Mutations in a minibinder against a Pseudomonas LprI family protein

The target was a lysozyme inhibitor LprI family protein from Pseudomonas, or possibly one domain of it.

Target sequence: MVDYANESYPAWKKSNEDMDKRYKQLMKEAEQEPKKDSASRLASAKDHWERFRADFCRSVSDTYGGAWSSTHESEYRVKLANQFKNIMDDYGW

Starting binder sequence: SKVKKLAKKFVKDFAKKAKLDDDEKEDLEDLAKDLVKLVEKGASKKKLEKSLSSFANFTFKFMSGMSSDLFNEFAKVYDLVQEIIKEAPD

Here is the predicted structure of the unmutated complex.
Amino acid sequence: MVDYANESYPAWKKSNEDMDKRYKQLMKEAEQEPKKDSASRLASAKDHWERFRADFCRSVSDTYGGAWSSTHESEYRVKLANQFKNIMDDYGW
Amino acid sequence: SKVKKLAKKFVKDFAKKAKLDDDEKEDLEDLAKDLVKLVEKGASKKKLEKSLSSFANFTFKFMSGMSSDLFNEFAKVYDLVQEIIKEAPD
């Protein structure tokens, strides 16, 4: 019970860094596009995805409860970040 | 100190965005103050590790809605303290 954060942190950090790096690359490209809305639409999509992840991970936490809720929630936070990165890797293909 | 500055910023931003009530905010502030105090006085690895774990586990109780930007702020504190622990006395 004491070390859920220490156990979860490395995977959470890696997935967040990988996703964030790709998002920033896409935002840089979107800011260079002639269409004025490109960057704002991508930023809005990211914001909506953050809210989606929050709600989904809350549902996971509510479902498991107790001592395991933090572990399972962290697993889905990592999974969703990796999936979002994979979608962004395919962006514009 | 750098840890103090980073921890104060995170606590302020997290309490606001996670909509912590007054008691929850006070608890987080106290954990952050305890961590900073141990860092500033050069506490042992074991004391620093325990304090960091308490701060992180409390934060994780409210992390279901944590955005990637808030996590980046938390990570700055966590990583800096972990580096300090590496050099701390046994």

Every structure and binding outcome here was computed, and none was measured.

Predicted binding strength for the F60K, Y78F mutant was far lower than for its parent, the starting design. On binder helix 3, Phe60 had rested against target Ala5 and Trp12. On helix 4, Tyr78 had hydrogen-bonded to target Asn6 and leaned on Tyr9. One mutation put a charge at a nonpolar contact and the other removed a bonding hydroxyl. Either could have been responsible, and the mutant could not be placed reliably on the target.

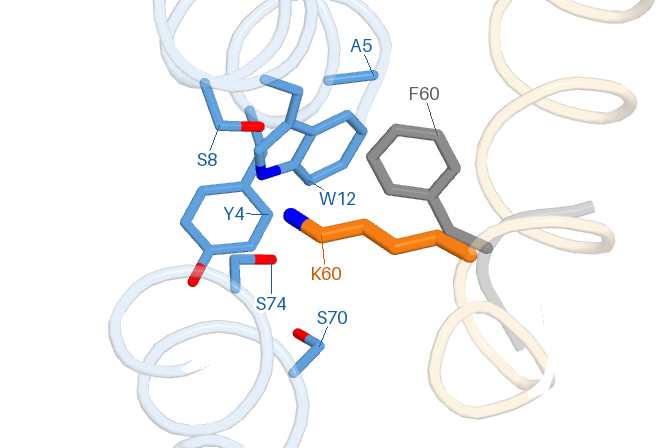
F60K near target Ala5 and Trp12, with the old side chain in gray, the new one in orange and target residues in blue. In every panel, a dashed line is a polar contact in that particular model; a bond that most other predictions lack is treated as absent in the text.

For N57I with G65I, the computed verdict was strongly destabilizing for binding. Asn57, on binder helix 3, had hydrogen-bonded to the backbone of target Ala5, which an isoleucine side chain cannot do. Binder Gly65 had no lasting target contact, though a branched residue might have strained the end of that helix. No dependable complex emerged, and the two effects could not be separated.

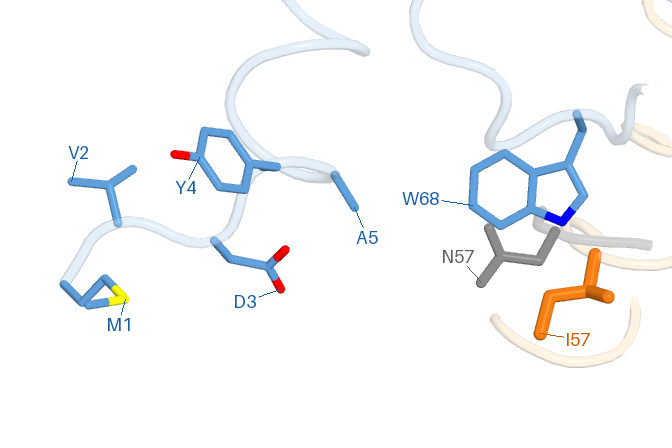
N57I beside the target's N-terminal residues, Met1 to Ala5.

Introducing F60S into the binder decreased its predicted affinity. The serine touched target Tyr4 but gave up the ring's contacts with target Ala5 and Trp12. A small polar side chain probably left this nonpolar patch poorly covered.

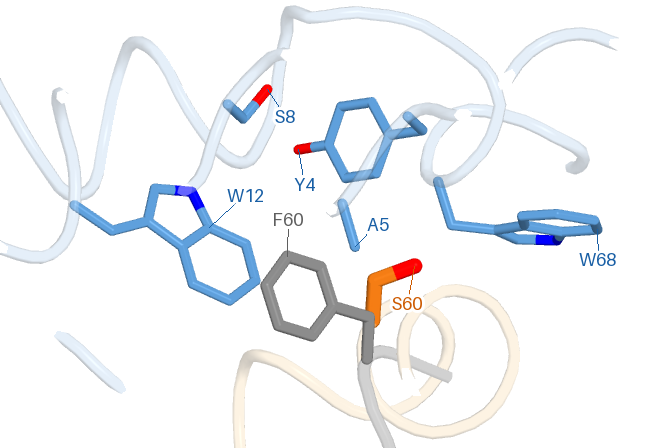
F60S with target Tyr4, Ala5 and Trp12.

Binding-wise, the F71Y mutant was predicted to be severely impaired. Phe71, on binder helix 4, had nestled among target Tyr9, Trp12, Lys13 and Asn16. Tyrosine adds only a hydroxyl, so the site may have lacked room or a bonding partner for it, though there was no trustworthy model of the complex to confirm this.

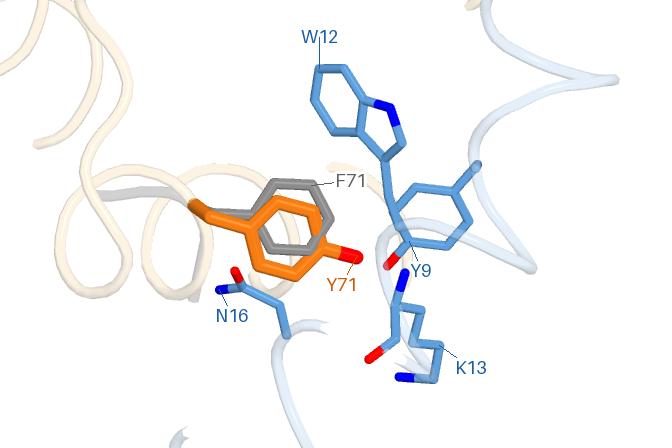
F71Y among target Tyr9, Trp12, Lys13 and Asn16.

Modelling of S53F gave impaired binding to the target. Ser53, on binder helix 3, had hydrogen-bonded to target Asp3, whereas the phenylalanine lay against target Asn6. A nonpolar ring beside an amide was apparently a poor exchange for a hydroxyl paired with a carboxylate.

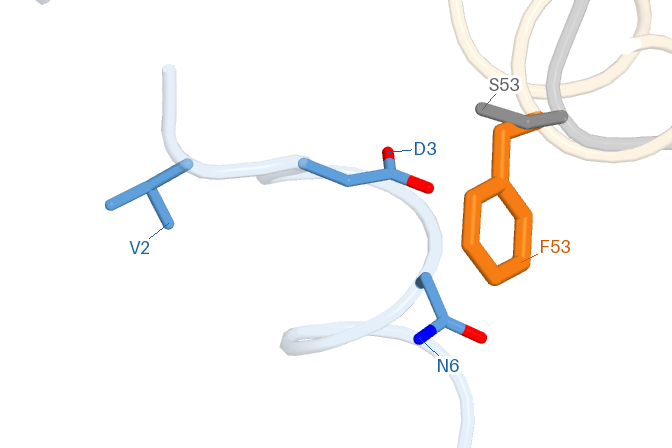
S53F with target Val2, Asp3 and Asn6.

Binding strength for the F71L mutant came out far below the parent's in the prediction. No convincing bound arrangement was found. Leucine kept binder position 71 nonpolar, so hydrophobicity alone was evidently not enough. Its forked shape may have fitted badly into the space beside target Trp12 and Asn16.

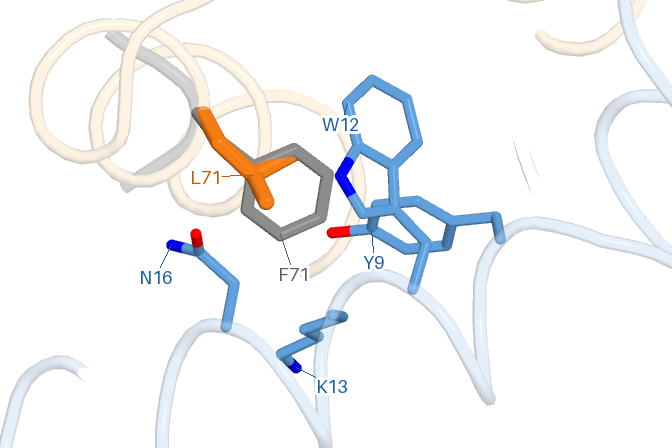
F71L with target Tyr9, Trp12, Lys13 and Asn16.

The computed verdict on S53T with F60L was destabilizing for binding. Binder Thr53 still had a hydroxyl, but it lost the hydrogen bond to target Asp3 and only grazed Val2. Binder Leu60 kept the contacts with target Ala5 and Trp12 and added Tyr4, although it offered less flat surface than a ring. The missing bond, the missing ring or both could have accounted for the drop.

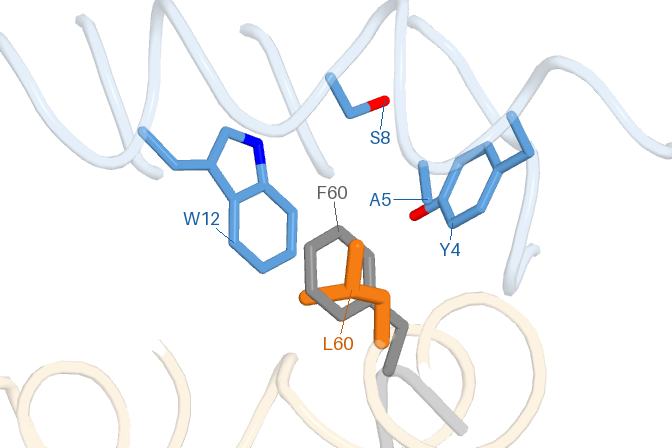
F60L with target Tyr4, Ala5, Ser8 and Trp12.

Introducing A75H greatly decreased the binder's predicted affinity. Ala75, on binder helix 4, had set its methyl group against target Tyr9. An imidazole ring was plausibly too bulky for so close an approach, but the mutant's position on the target was too uncertain to show a clash.

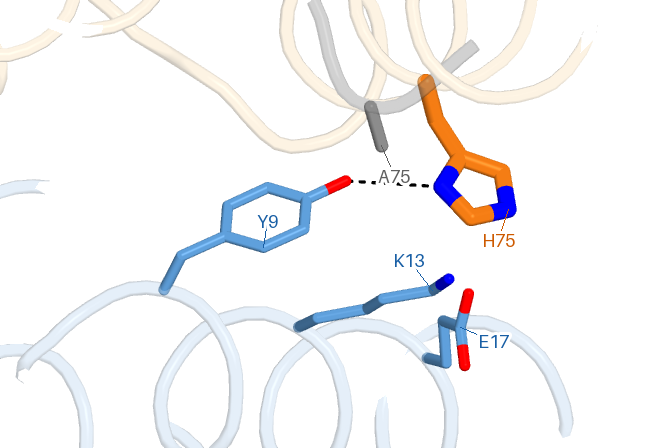
A75H with target Tyr9, Lys13 and Glu17.

In terms of binding, the M63Q, K76D mutant was predicted to be improved. Met63, near the end of binder helix 3, had lain against target Trp12 while its backbone bonded to Arg77. Glutamine kept both interactions, added hydrogen bonds to the backbone of target Ser70 and Ser74, and fitted against Glu73, Ser74 and Arg77. Binder Phe60 also gained contact with target Ser70, Thr71 and Ser74, while binder Ala75 eased away from target Tyr9. Position 76, on binder helix 4, had no persistent target contact as either lysine or aspartate. Glutamine, with a reach like methionine's and a tip able to bond to backbone groups, was therefore the likelier source of the gain, but neither mutation was tested alone. Both were carried forward in the new parent.

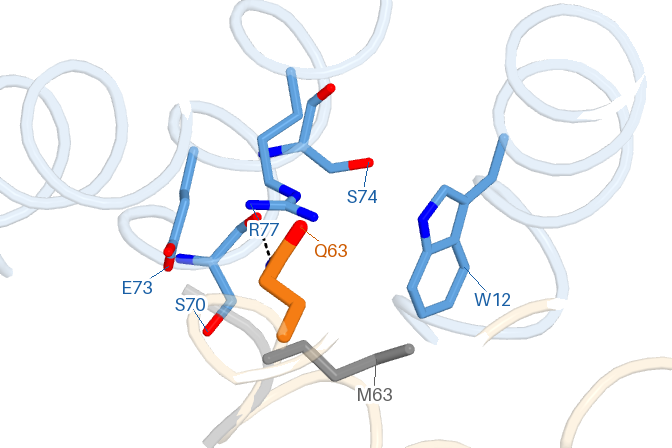
M63Q with target Trp12, Ser70, Glu73, Ser74 and Arg77.

The model for A75P indicated greatly impaired binding. Binder Ala75 only brushed target Tyr9 in this parent, so there was little direct contact to lose. Proline lacks the backbone NH needed within a helix and probably distorted helix 4, which carried much of the interface. The mutant had no reliable placement on the target.

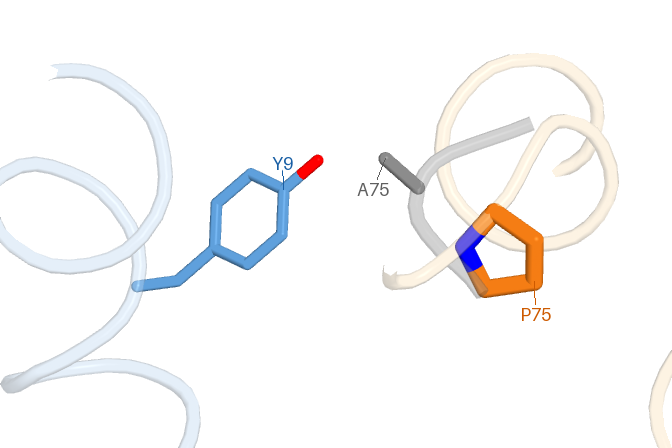
A75P near target Tyr9, with the mutant superimposed on the parent's pose.

Predicted binding strength for G65E was about level with the parent's. Neither glycine nor glutamate at the end of binder helix 3 engaged the target consistently, and the only contact lost was between binder Phe60 and target Thr71. The position seemed to accept a larger, charged side chain without benefiting from it, and the mutation was not kept.

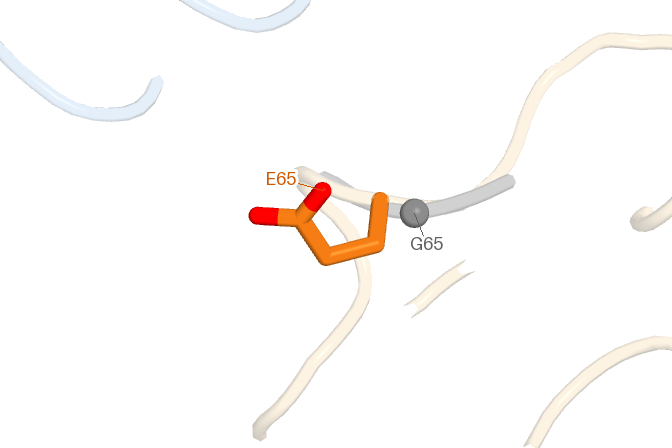
G65E, with no target residue near enough to be drawn.

For A75N with Y78A, the computed verdict was roughly neutral for binding. Cutting binder Tyr78 back to alanine removed its hydrogen bond to target Asn6 and left only faint contact with Tyr4 and Tyr9. Binder Asn75, however, hydrogen-bonded to target Tyr9 and rested against Lys13. Elsewhere, binder Glu49 bonded to the backbone of target Met1, and both it and binder Leu52 met target Val2. Binder Ser53 lost its bond to target Asp3, and binder Phe60 came away from target Ala5 and Ser8. Gains and losses may have cancelled, so the result did not show that Tyr78 could be removed on its own. The parent was retained.

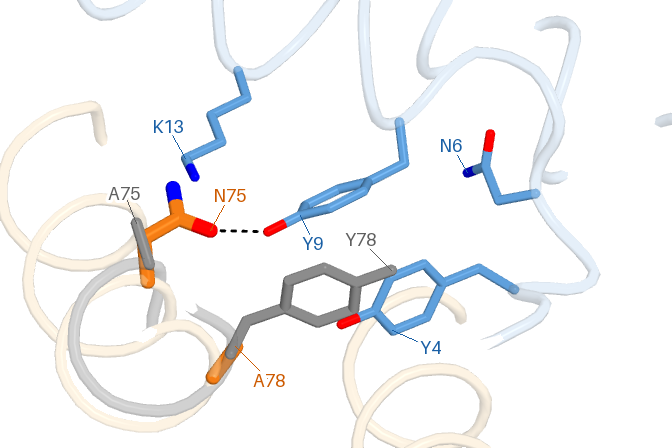
Y78A and A75N with target Tyr4, Asn6, Tyr9 and Lys13.

Introducing S67H and A75V together lowered the predicted affinity. In the loop between binder helices 3 and 4, His67 skimmed target Glu50 just as serine had. Binder Val75 pressed against target Tyr9 and Lys13, and new contacts appeared between binder Asn57 and target Tyr4 and between binder Phe74 and target Trp12. Meanwhile, binder Phe60 lost target Ser70, Thr71 and Ser74. Valine branches close to the backbone and suits a helix less well than alanine, so it may have altered how the binder sat, but the contacts did not clearly explain the loss or assign it to one mutation.

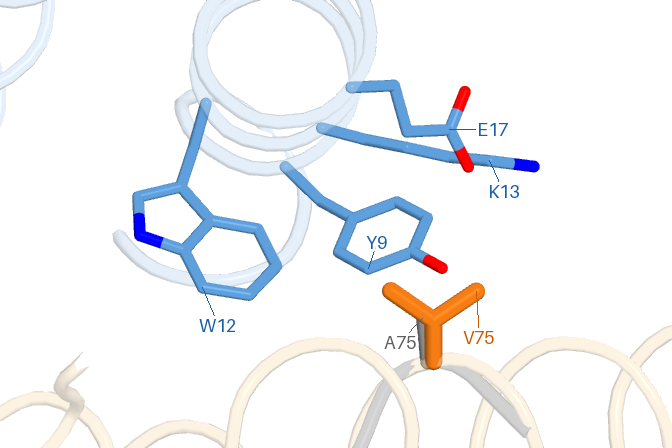
A75V with target Tyr9, Trp12, Lys13 and Glu17.

Binding-wise, the D21S mutant was essentially unchanged in the prediction. Binder position 21 lay in a loop away from the interface, where neither aspartate nor serine held any contact with the target. Removing this charge apparently mattered little, and the parent stayed as it was.

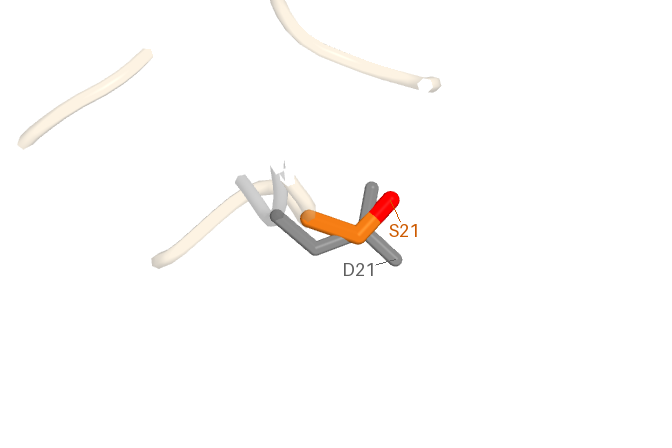
D21S, with no target residue close enough to appear.

Modelling of A56V with F74W gave much poorer binding. On binder helix 3, Val56 touched target Ala5 as lightly as alanine had. On helix 4, Trp74 kept phenylalanine's contact with target Tyr9 and also reached Trp12. Binder Asn57 and Ser67 gained contacts with target Met1 and Glu50, respectively, but Asn57 lost its hydrogen bond to the target Ala5 backbone. Binder Phe60 and Met66 also parted from target Thr71 and Trp12, respectively. The added bulk may have pushed neighbouring contacts out of place, although each mutation's share was unknown.

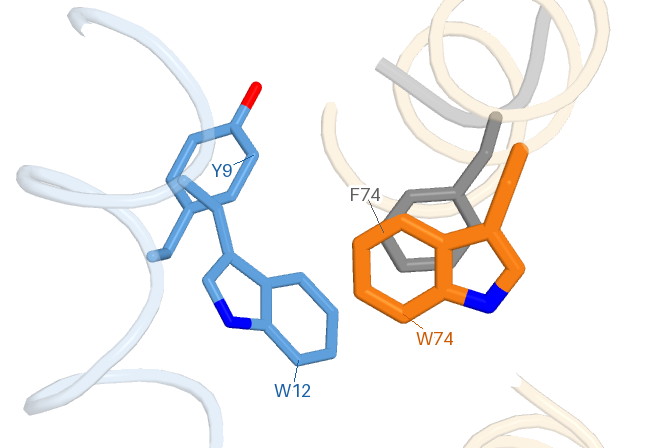
F74W with target Tyr9 and Trp12.

Expected binding strength for the Y78M, D79V mutant was far lower than for the parent. On binder helix 4, Tyr78 had bonded to target Asn6 and lain against Tyr9, while Asp79 had made a hydrogen bond to target Tyr9 and a salt bridge with Lys13. The two nonpolar replacements could not reproduce these polar links, and no credible complex was obtained. Since loss of Tyr78 had been tolerated alongside A75N, Asp79 may have been the costlier loss, but it was never mutated alone.

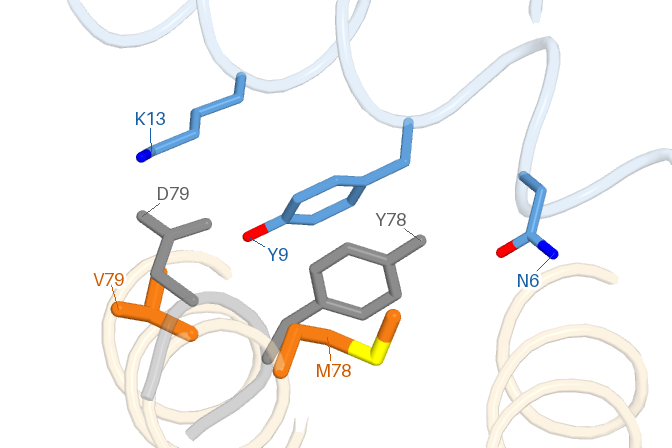
D79V and Y78M with target Asn6, Tyr9 and Lys13.

The computed verdict on F71M was strongly stabilizing for binding. Binder Met71 lay against target Trp12 and Asn16, giving up the ring's contacts with Tyr9 and Lys13. Around it, binder Gln63 gained hydrogen bonds to target Trp12 and Ser74, and binder Phe74 reached target Trp12, while binder Phe60 let go of target Tyr4, Ser70 and Thr71. A slim, flexible, unbranched side chain may have let the binder settle more closely around Trp12. That would fit the poor predictions for the larger tyrosine and the branched leucine, although those were made in a parent without Gln63. F71M was carried forward, and this mutant became the parent.

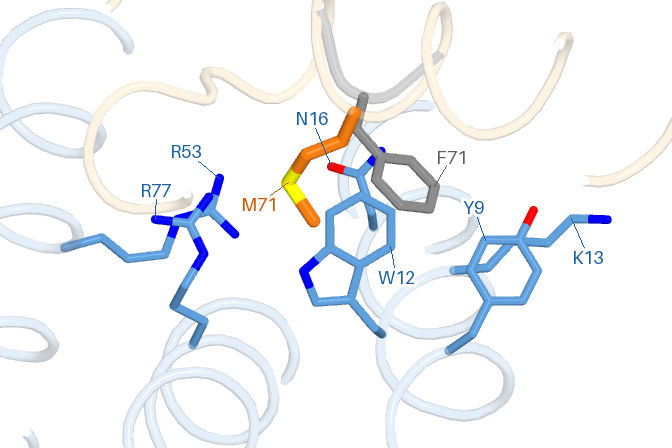
F71M with target Tyr9, Trp12, Lys13, Asn16, Arg53 and Arg77.

Introducing A56M into binder helix 3 decreased the predicted affinity. Alanine had made only slight contact with target Ala5, whereas methionine spread across Ala5, Asn6 and Tyr9. At the same time, binder Asn57 lost its bond to the target Ala5 backbone and binder Ala75 lost its contact with target Tyr9. The longer side chain probably acted as a wedge. The same Asn57 bond had disappeared in the mutant containing A56V, which also suggested that space here was limited.

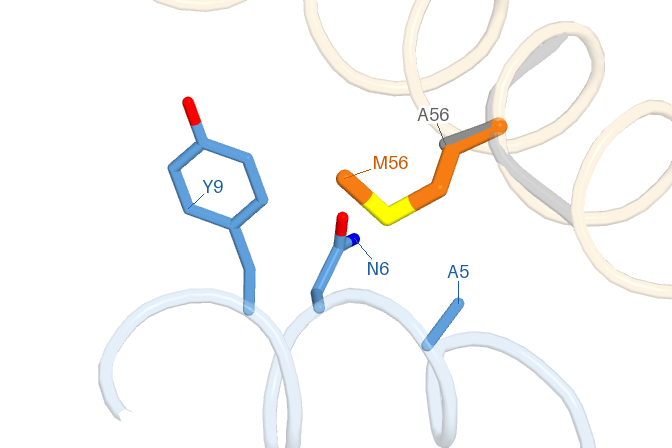
A56M with target Ala5, Asn6 and Tyr9.

In terms of binding, the F60Y, K61M mutant was predicted to be impaired. Binder Tyr60 kept the contacts with target Ala5 and Trp12 and added Ser8. Its helix 3 neighbour Met61 bonded to target Arg58 through the backbone, as lysine had. Binder Asn57 gained a hydrogen bond to target Asp3, but binder Gln63 lost one to target Ser74, and binder Ala75 drew away from target Tyr9. The added hydroxyl may have disturbed the fit near Gln63, though an effect of removing the lysine could not be excluded. Neither mutation was kept.

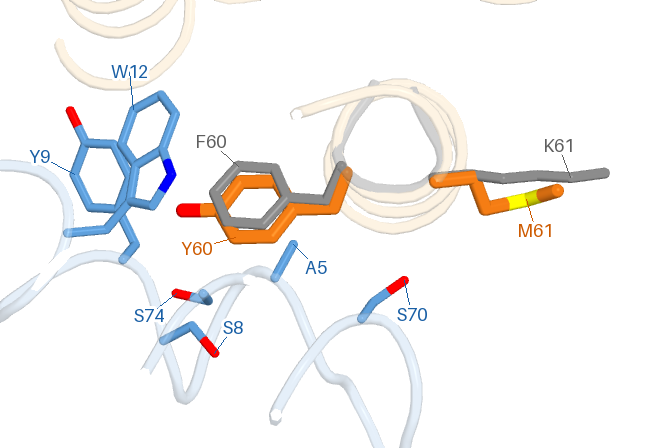
F60Y and K61M with target Ala5, Ser8, Tyr9, Trp12, Ser70 and Ser74.

The best design overall carried M63Q, F71M and K76D. It was predicted to bind far better than the starting design, and its interface was modelled with confidence.

Final binder sequence: SKVKKLAKKFVKDFAKKAKLDDDEKEDLEDLAKDLVKLVEKGASKKKLEKSLSSFANFTFKFQSGMSSDLMNEFADVYDLVQEIIKEAPD

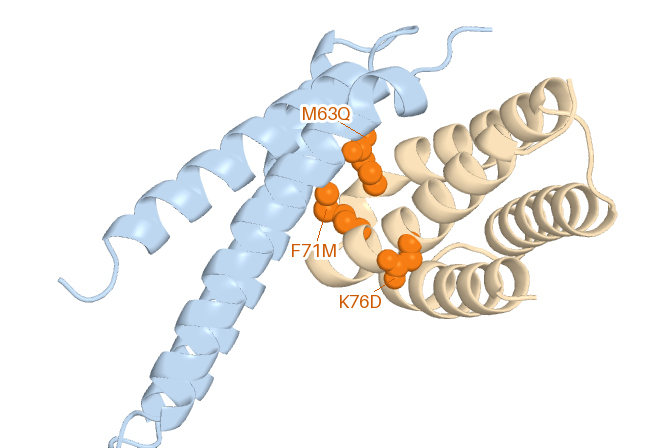
The whole final complex, with the target in pale blue, the binder in pale orange and the side chains that differ from the start as orange spheres.

The predictions favored a binder whose helices 3 and 4 enclosed target Tyr9 and Trp12 with nonpolar side chains of the right shape. Binder Phe60, Met66, Met71 and Phe74 surrounded Trp12, while Phe74, Ala75 and Tyr78 covered Tyr9. Position 71 did best with flexible, unbranched methionine, and no mutant that replaced phenylalanine at 60 matched its parent. Glutamine appeared to suit position 63, where it could both lie against the target and hydrogen-bond to Trp12, Ser70 and Ser74.

Around that core, the predictions favored polar partners: binder Ser53 for target Asp3, Asn57 for the target Ala5 backbone, Tyr78 for target Asn6, and Asp79 for target Tyr9 and Lys13. Binder Ser68 also bonded to target Lys46 and Glu50, and binder Asn72 to target Asn16 and Asp20, though neither was varied. Alanine suited the tight positions 56 and 75, with asparagine at 75 tolerated alongside Y78A. The models argued against leucine or tyrosine at 71, histidine or proline at 75, extra bulk at 56, and trading the polar side chains at the rim for nonpolar ones without supplying new hydrogen bonds.